# Editing a minibinder against a DUF4367 domain-containing protein

The target was the DUF4367 domain-containing protein from Sutcliffiella horikoshii.

Target sequence: MKKIRIYMLCIVFTFSFSFVVKANYTSEEFQESLFEIGYKSIYEAINEGNEHFNQEIALPVQLPPVAFTHSFGRFDNLDGDVNDKYDIEYVNKDTPQNHYKISIQPVKYGMDFRDNHIDQKIKLDDGNEAIYSTKAVNGFNLLVFERDKFQYILSVDKRISDIATSDILVEIANSIK

Starting binder sequence: MKSSSEEKKIIKRILLSLLRLLLAIVDAIIREKRIKGKRKYTEEDFDAQQRVISRIIDVWSMD

All structures and binding outcomes described here were computed predictions, and none was measured.

## R31->K

Binder R31, on helix 1, formed a salt bridge with target D76 and lay against target L78, near the like charge of target R74. With lysine there, the modelled interaction was about as strong, and the starting design remained the running best. The binder shifted, and K31 kept only the L78 contact, which suggested that the salt bridge was dispensable.

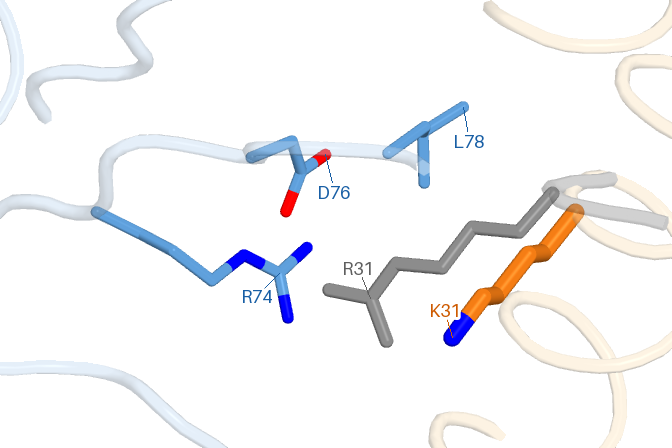
R31->K, with the old side chain in gray, the new one in orange, and target R74, D76 and L78 in blue. Dashes in these pictures mark polar contacts in a single prediction; the text goes by what most predictions agree on, which may be fewer bonds.

## M1->S + R39->G

Binder M1 had no consistent target contact, while R39, in the loop between the helices, sat near the positive charge of target K3. The calculation was indifferent to the pair, and neither edit was kept. S1 found no partner, and G39 only grazed target N83. Any repulsion from K3 had probably been minor.

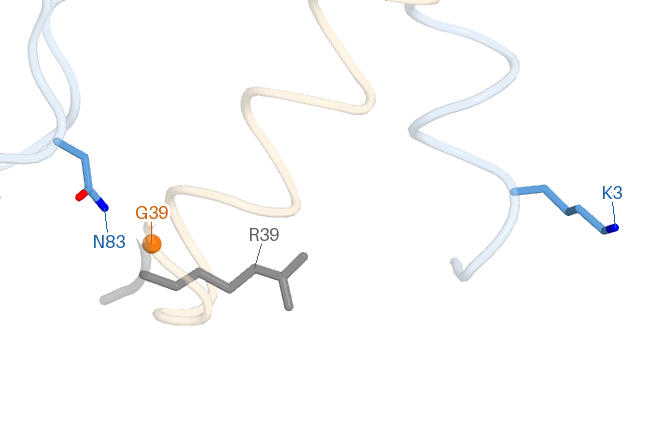
R39->G, shown with target K3 and N83.

## R20->F

On helix 1, binder R20 rested against target S33 and I37 and paired with the charge of target E36. The modelled interaction got stronger with phenylalanine, and this variant became the running best.

The binder shifted, and F20 settled among target Y25, F30, S33 and L34. Binder R13 also gained hydrogen bonds to the backbone of target K22 and N24. Covering a largely aromatic and aliphatic patch with a nonpolar ring was probably worth more than the salt bridge it replaced.

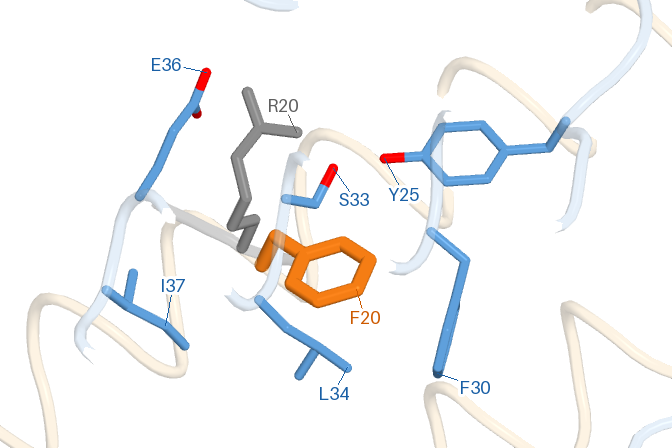
R20->F among target Y25, F30, S33, L34, E36 and I37.

## K40->S + R51->Q

Binder loop residue K40 touched target Y109 and formed a salt bridge with D112, while R51 on helix 2 only brushed target N138. Predicted strength held steady, and the running best stood. S40 lost its hold on the target, and Q51 hydrogen-bonded to the N138 backbone. The effects may have cancelled, or both may have been small.

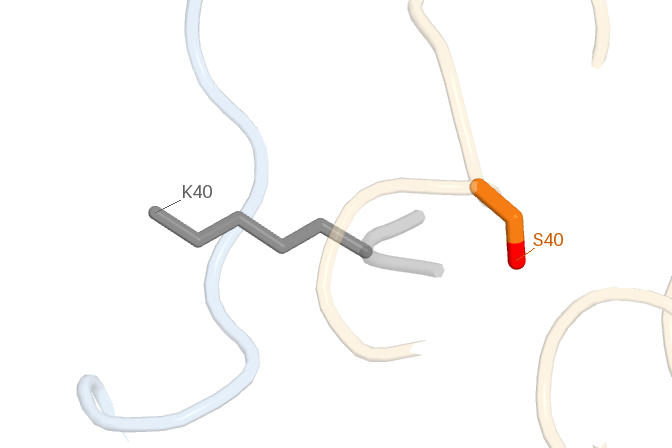
K40->S, with the old binder overlaid on the new pose and no target residue near enough to draw.

## T42->I + Q50->K

Binder T42 made only glancing contact with target M111. Binder Q50 hydrogen-bonded to target H99 and K101 and lay against F140. The calculation disfavored this variant, and it was dropped.

I42 reached target M111, F113 and L142 and made a backbone hydrogen bond with D112, while the binder shifted and its loop lost contacts with target N83 and Y109. K50 stayed beside target H99 and K101 without the hydrogen bonds. A positive charge next to K101 may have been costly, but the rearranged loop could also have been responsible.

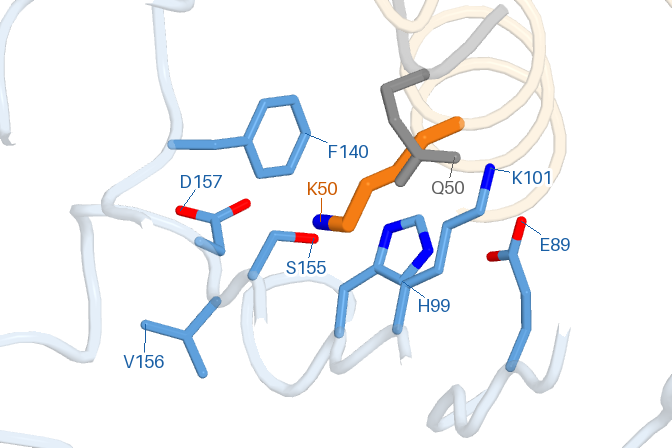
Q50->K, with nearby target residues including E89, H99, K101, F140 and S155.

## Q50->M

This variant changed only binder Q50, the hydrogen-bond partner of target H99 and K101. The modelled interaction was essentially unchanged, so glutamine stayed. M50 nestled against target K101, V137 and F140. Nonpolar contact apparently could stand in for the hydrogen bonds, so their loss alone was unlikely to explain the previous outcome.

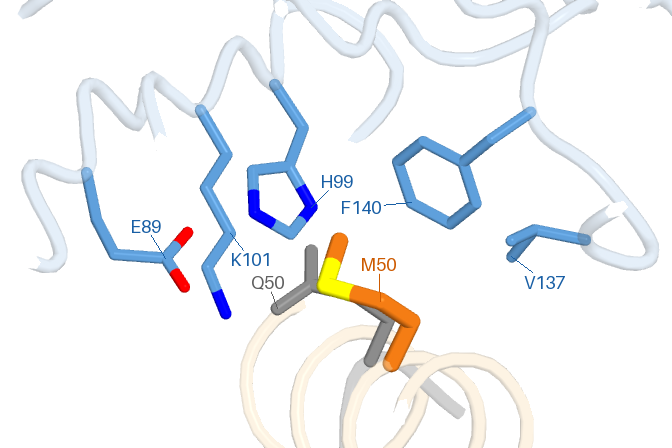
Q50->M beside target E89, H99, K101, V137 and F140.

## F20->S + E43->S

Binder F20 covered target Y25, F30, S33 and L34. Binder E43, at the start of helix 2, formed a salt bridge with target R114, hydrogen-bonded to its backbone and to H117, and touched M111, F113 and A136. With both serines the modelled interaction got weaker, and the edits were discarded.

Each serine barely reached the target. The short side chains probably left both sites underfilled, although the cost could not be divided between them.

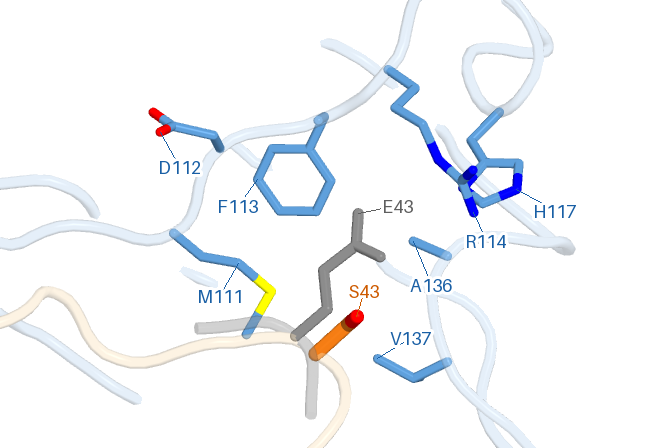
E43->S, with target residues including M111, F113, R114, H117 and A136.

## R31->Y

In the running best, binder R31 still paired with target D76 and leaned on L78. Tyrosine was strongly disfavored by the calculation and was not carried forward.

Y31 left both partners for target R5, and binder R34 also lost its salt bridge to D76. Lysine had earlier given up the D76 bridge at no predicted cost, so the likelier cause was a wider disturbance around target D76 and L78 by the bulky, uncharged ring.

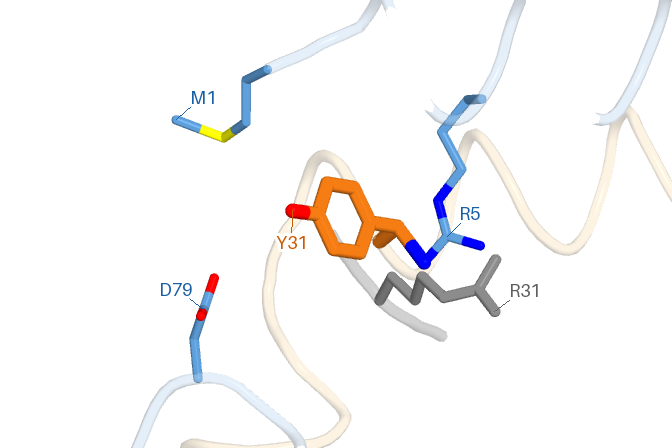
R31->Y with target M1, R5 and D79, the old binder overlaid on the new pose.

## I35->S + I57->L

Binder loop residue I35 touched target L78, and I57 on helix 2 sat against target V91, P96 and H99. The calculation favored the pair, and both edits joined R20->F in the running best.

L57 kept those neighbors and added target F30. S35 only skimmed target L78 and D79, but binder K36 gained a backbone hydrogen bond with D79. Binder A24 also met target I37, and binder D27 hydrogen-bonded to target Y39. Leucine may have fitted the nonpolar patch better, or serine may have let the loop settle; neither edit was tried alone.

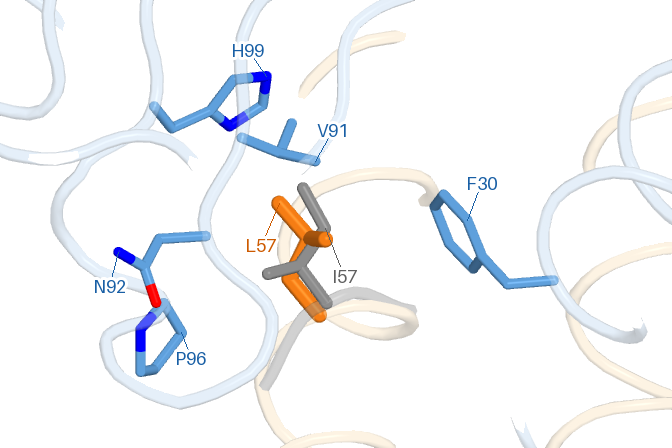
I57->L among target F30, V91, N92, P96 and H99.

## R55->A

Binder R55, on helix 2, had no lasting contact with the target. Trimming it made no real difference to the modelled interaction, and arginine was retained. A55 had no partner either, as expected for a position outside the interface.

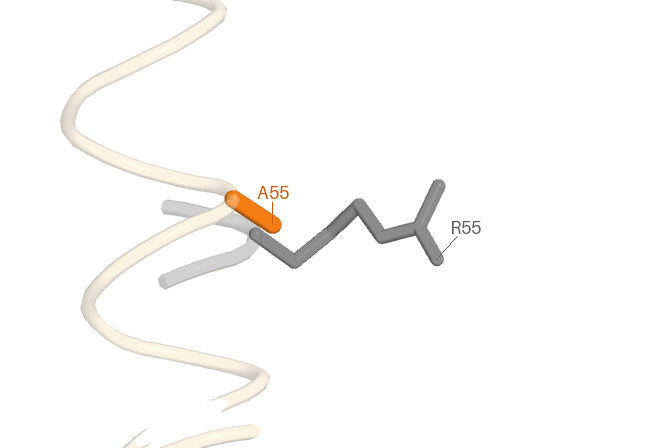
R55->A, with no target residue close enough to show.

## S17->R + K38->R

Neither binder S17 on helix 1 nor K38 in the loop engaged the target consistently. The calculation placed this variant level with the running best, which stayed. R17 reached target Y25, and R38 brushed target N83. These contacts seemed too peripheral to help.

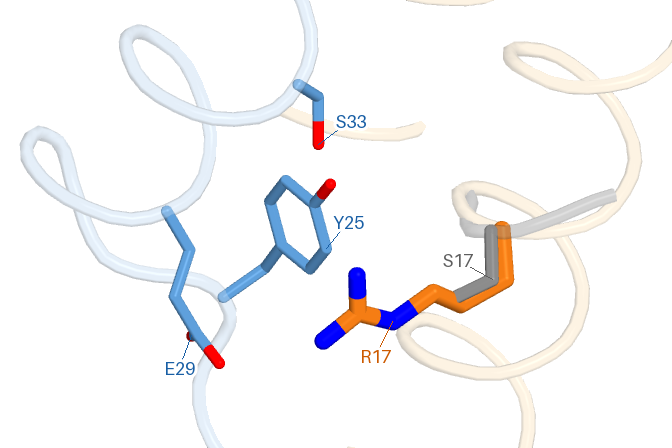
S17->R near target Y25, E29 and S33.

## R34->Y

At the end of helix 1, binder R34 formed a salt bridge with target D76, hydrogen-bonded with N83, and lay against L78, N83 and the like-charged K85. The edit weakened the modelled interaction and was rejected. Y34 retained only its packing against N83. Arginine's charge and flexible reach probably suited this acidic stretch of the target better than a rigid ring did.

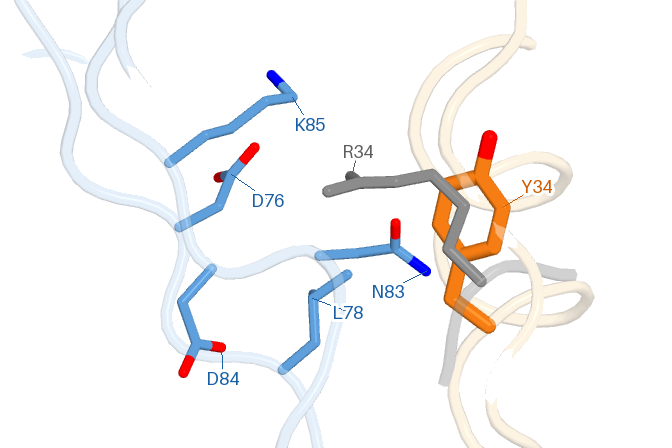
R34->Y beside target D76, L78, N83, D84 and K85.

## R31->K with F20, S35 and L57 in place

Lysine again replaced binder R31, which still contacted target D76 and L78 near R74. The calculation showed no preference, and the running best kept arginine. This time K31 preserved the salt bridge as well as the L78 contact, suggesting that either flexible, positive side chain could serve.

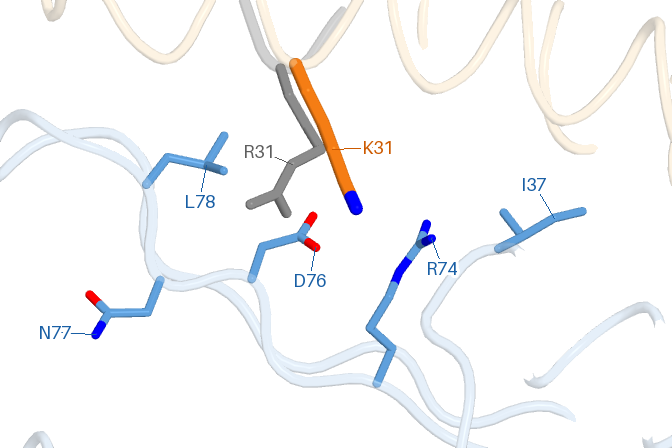
R31->K with target I37, R74, D76, N77 and L78.

## Y41->L

Binder loop residue Y41 rested on target K85 and M111. Leucine left the modelled strength about where it was and was not adopted. L41 touched the same residues, so the site appeared not to require an aromatic ring or a hydroxyl.

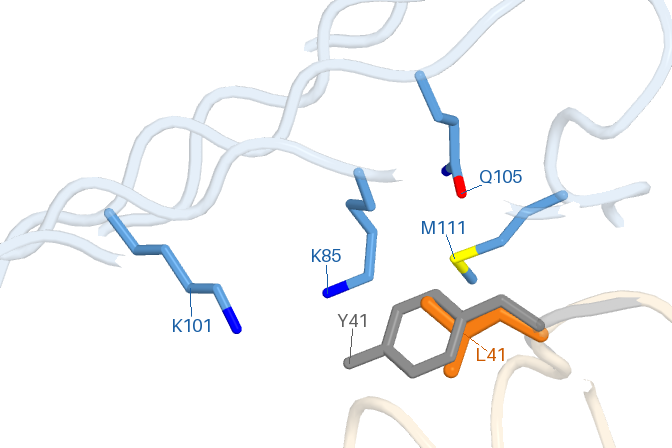
Y41->L near target K85, K101, Q105 and M111.

## R31->K + I53->M

Binder R31 engaged target D76 and L78, while I53 on helix 2 touched target H99. The pair was neither favored nor disfavored by the calculation, and the running best stood. K31 reproduced arginine's contacts, and M53 added target F72 and E89. Hydrogen bonds from binder Q50 to target E89 and from binder D27 to target Y39 disappeared, though other variants lost these at no predicted cost. The extra packing brought no evident benefit.

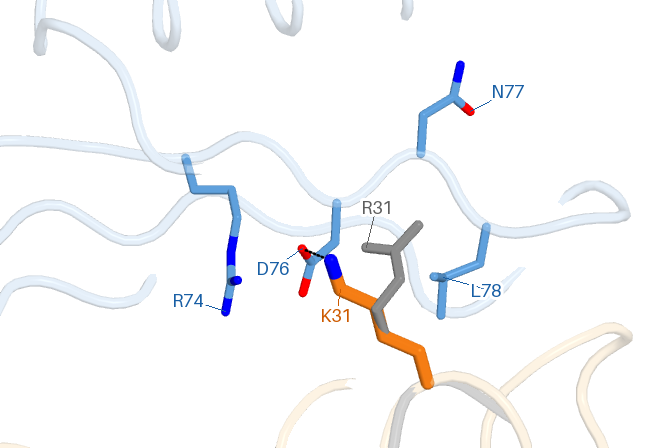
R31->K beside target R74, D76, N77 and L78.

## R13->A

Binder R13 formed a salt bridge with target E29, hydrogen-bonded to the A23 backbone and lay against Y25. With alanine, the modelled interaction remained comparable, and the edit was not kept. A13 still touched target Y25, which gained a hydrogen bond from binder S17. That bond may have compensated, or arginine's polar contacts may have contributed little.

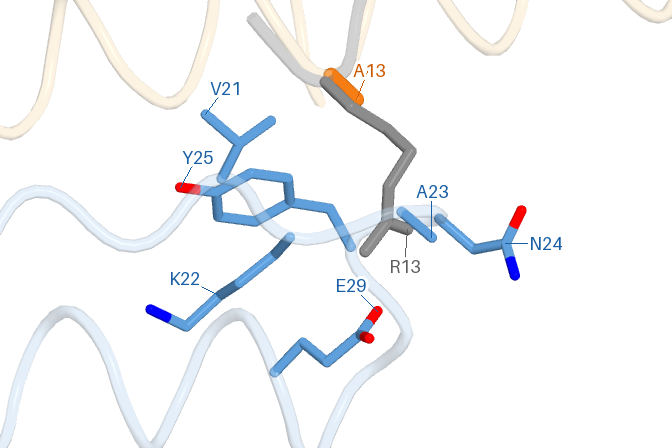
R13->A with target V21, K22, A23, N24, Y25 and E29.

## A24->K + R31->K

Binder A24 touched target I37, and binder R31 met target D76 and L78. The calculation rated the variant about equal to the running best, which was retained. K24 still lay against I37, and K31 kept arginine's partners. Position 24 apparently had room for a longer side chain but gained nothing from this one.

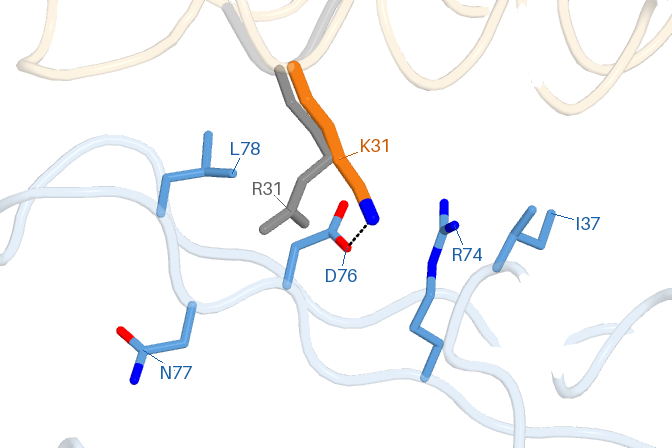
R31->K, shown alongside target I37, R74, D76, N77 and L78.

## R20->F + I35->S + I57->L: the final design

The best design overall carried these three edits. Its modelled interaction was far stronger than that of the start, and its interface was predicted with confidence.

Final binder sequence: MKSSSEEKKIIKRILLSLLFLLLAIVDAIIREKRSKGKRKYTEEDFDAQQRVISRILDVWSMD

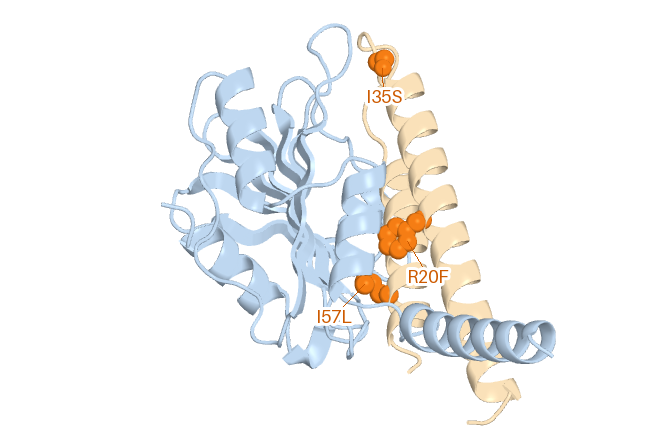
The final complex, with the target in pale blue, the binder in pale orange and the side chains changed from the start as orange spheres.

## What the predictions favored against this target

The predictions favored nonpolar side chains around target F30: an aromatic ring at binder position 20, also covering target Y25 and L34, and leucine at 57, whose gain was seen only together with serine at 35. Binder W60 shared this surface, and binder F46 sat against target M111, V137, L142 and I153, though neither was edited.

Near target D76 and L78, the calculation preferred long, positive binder side chains: arginine at 34, and arginine or lysine at 31. Binder E43 supplied a complementary charge to target R114 and a hydrogen bond to H117, although its contribution was never isolated. Binder position 50 accepted glutamine or methionine, 41 accepted tyrosine or leucine, and 13 and 55 tolerated alanine.

The predictions argued against tyrosine at binder position 34 and especially at 31. They also disfavored shrinking F20 and E43 together to serine, and combining isoleucine at 42 with a lysine at 50, next to target K101.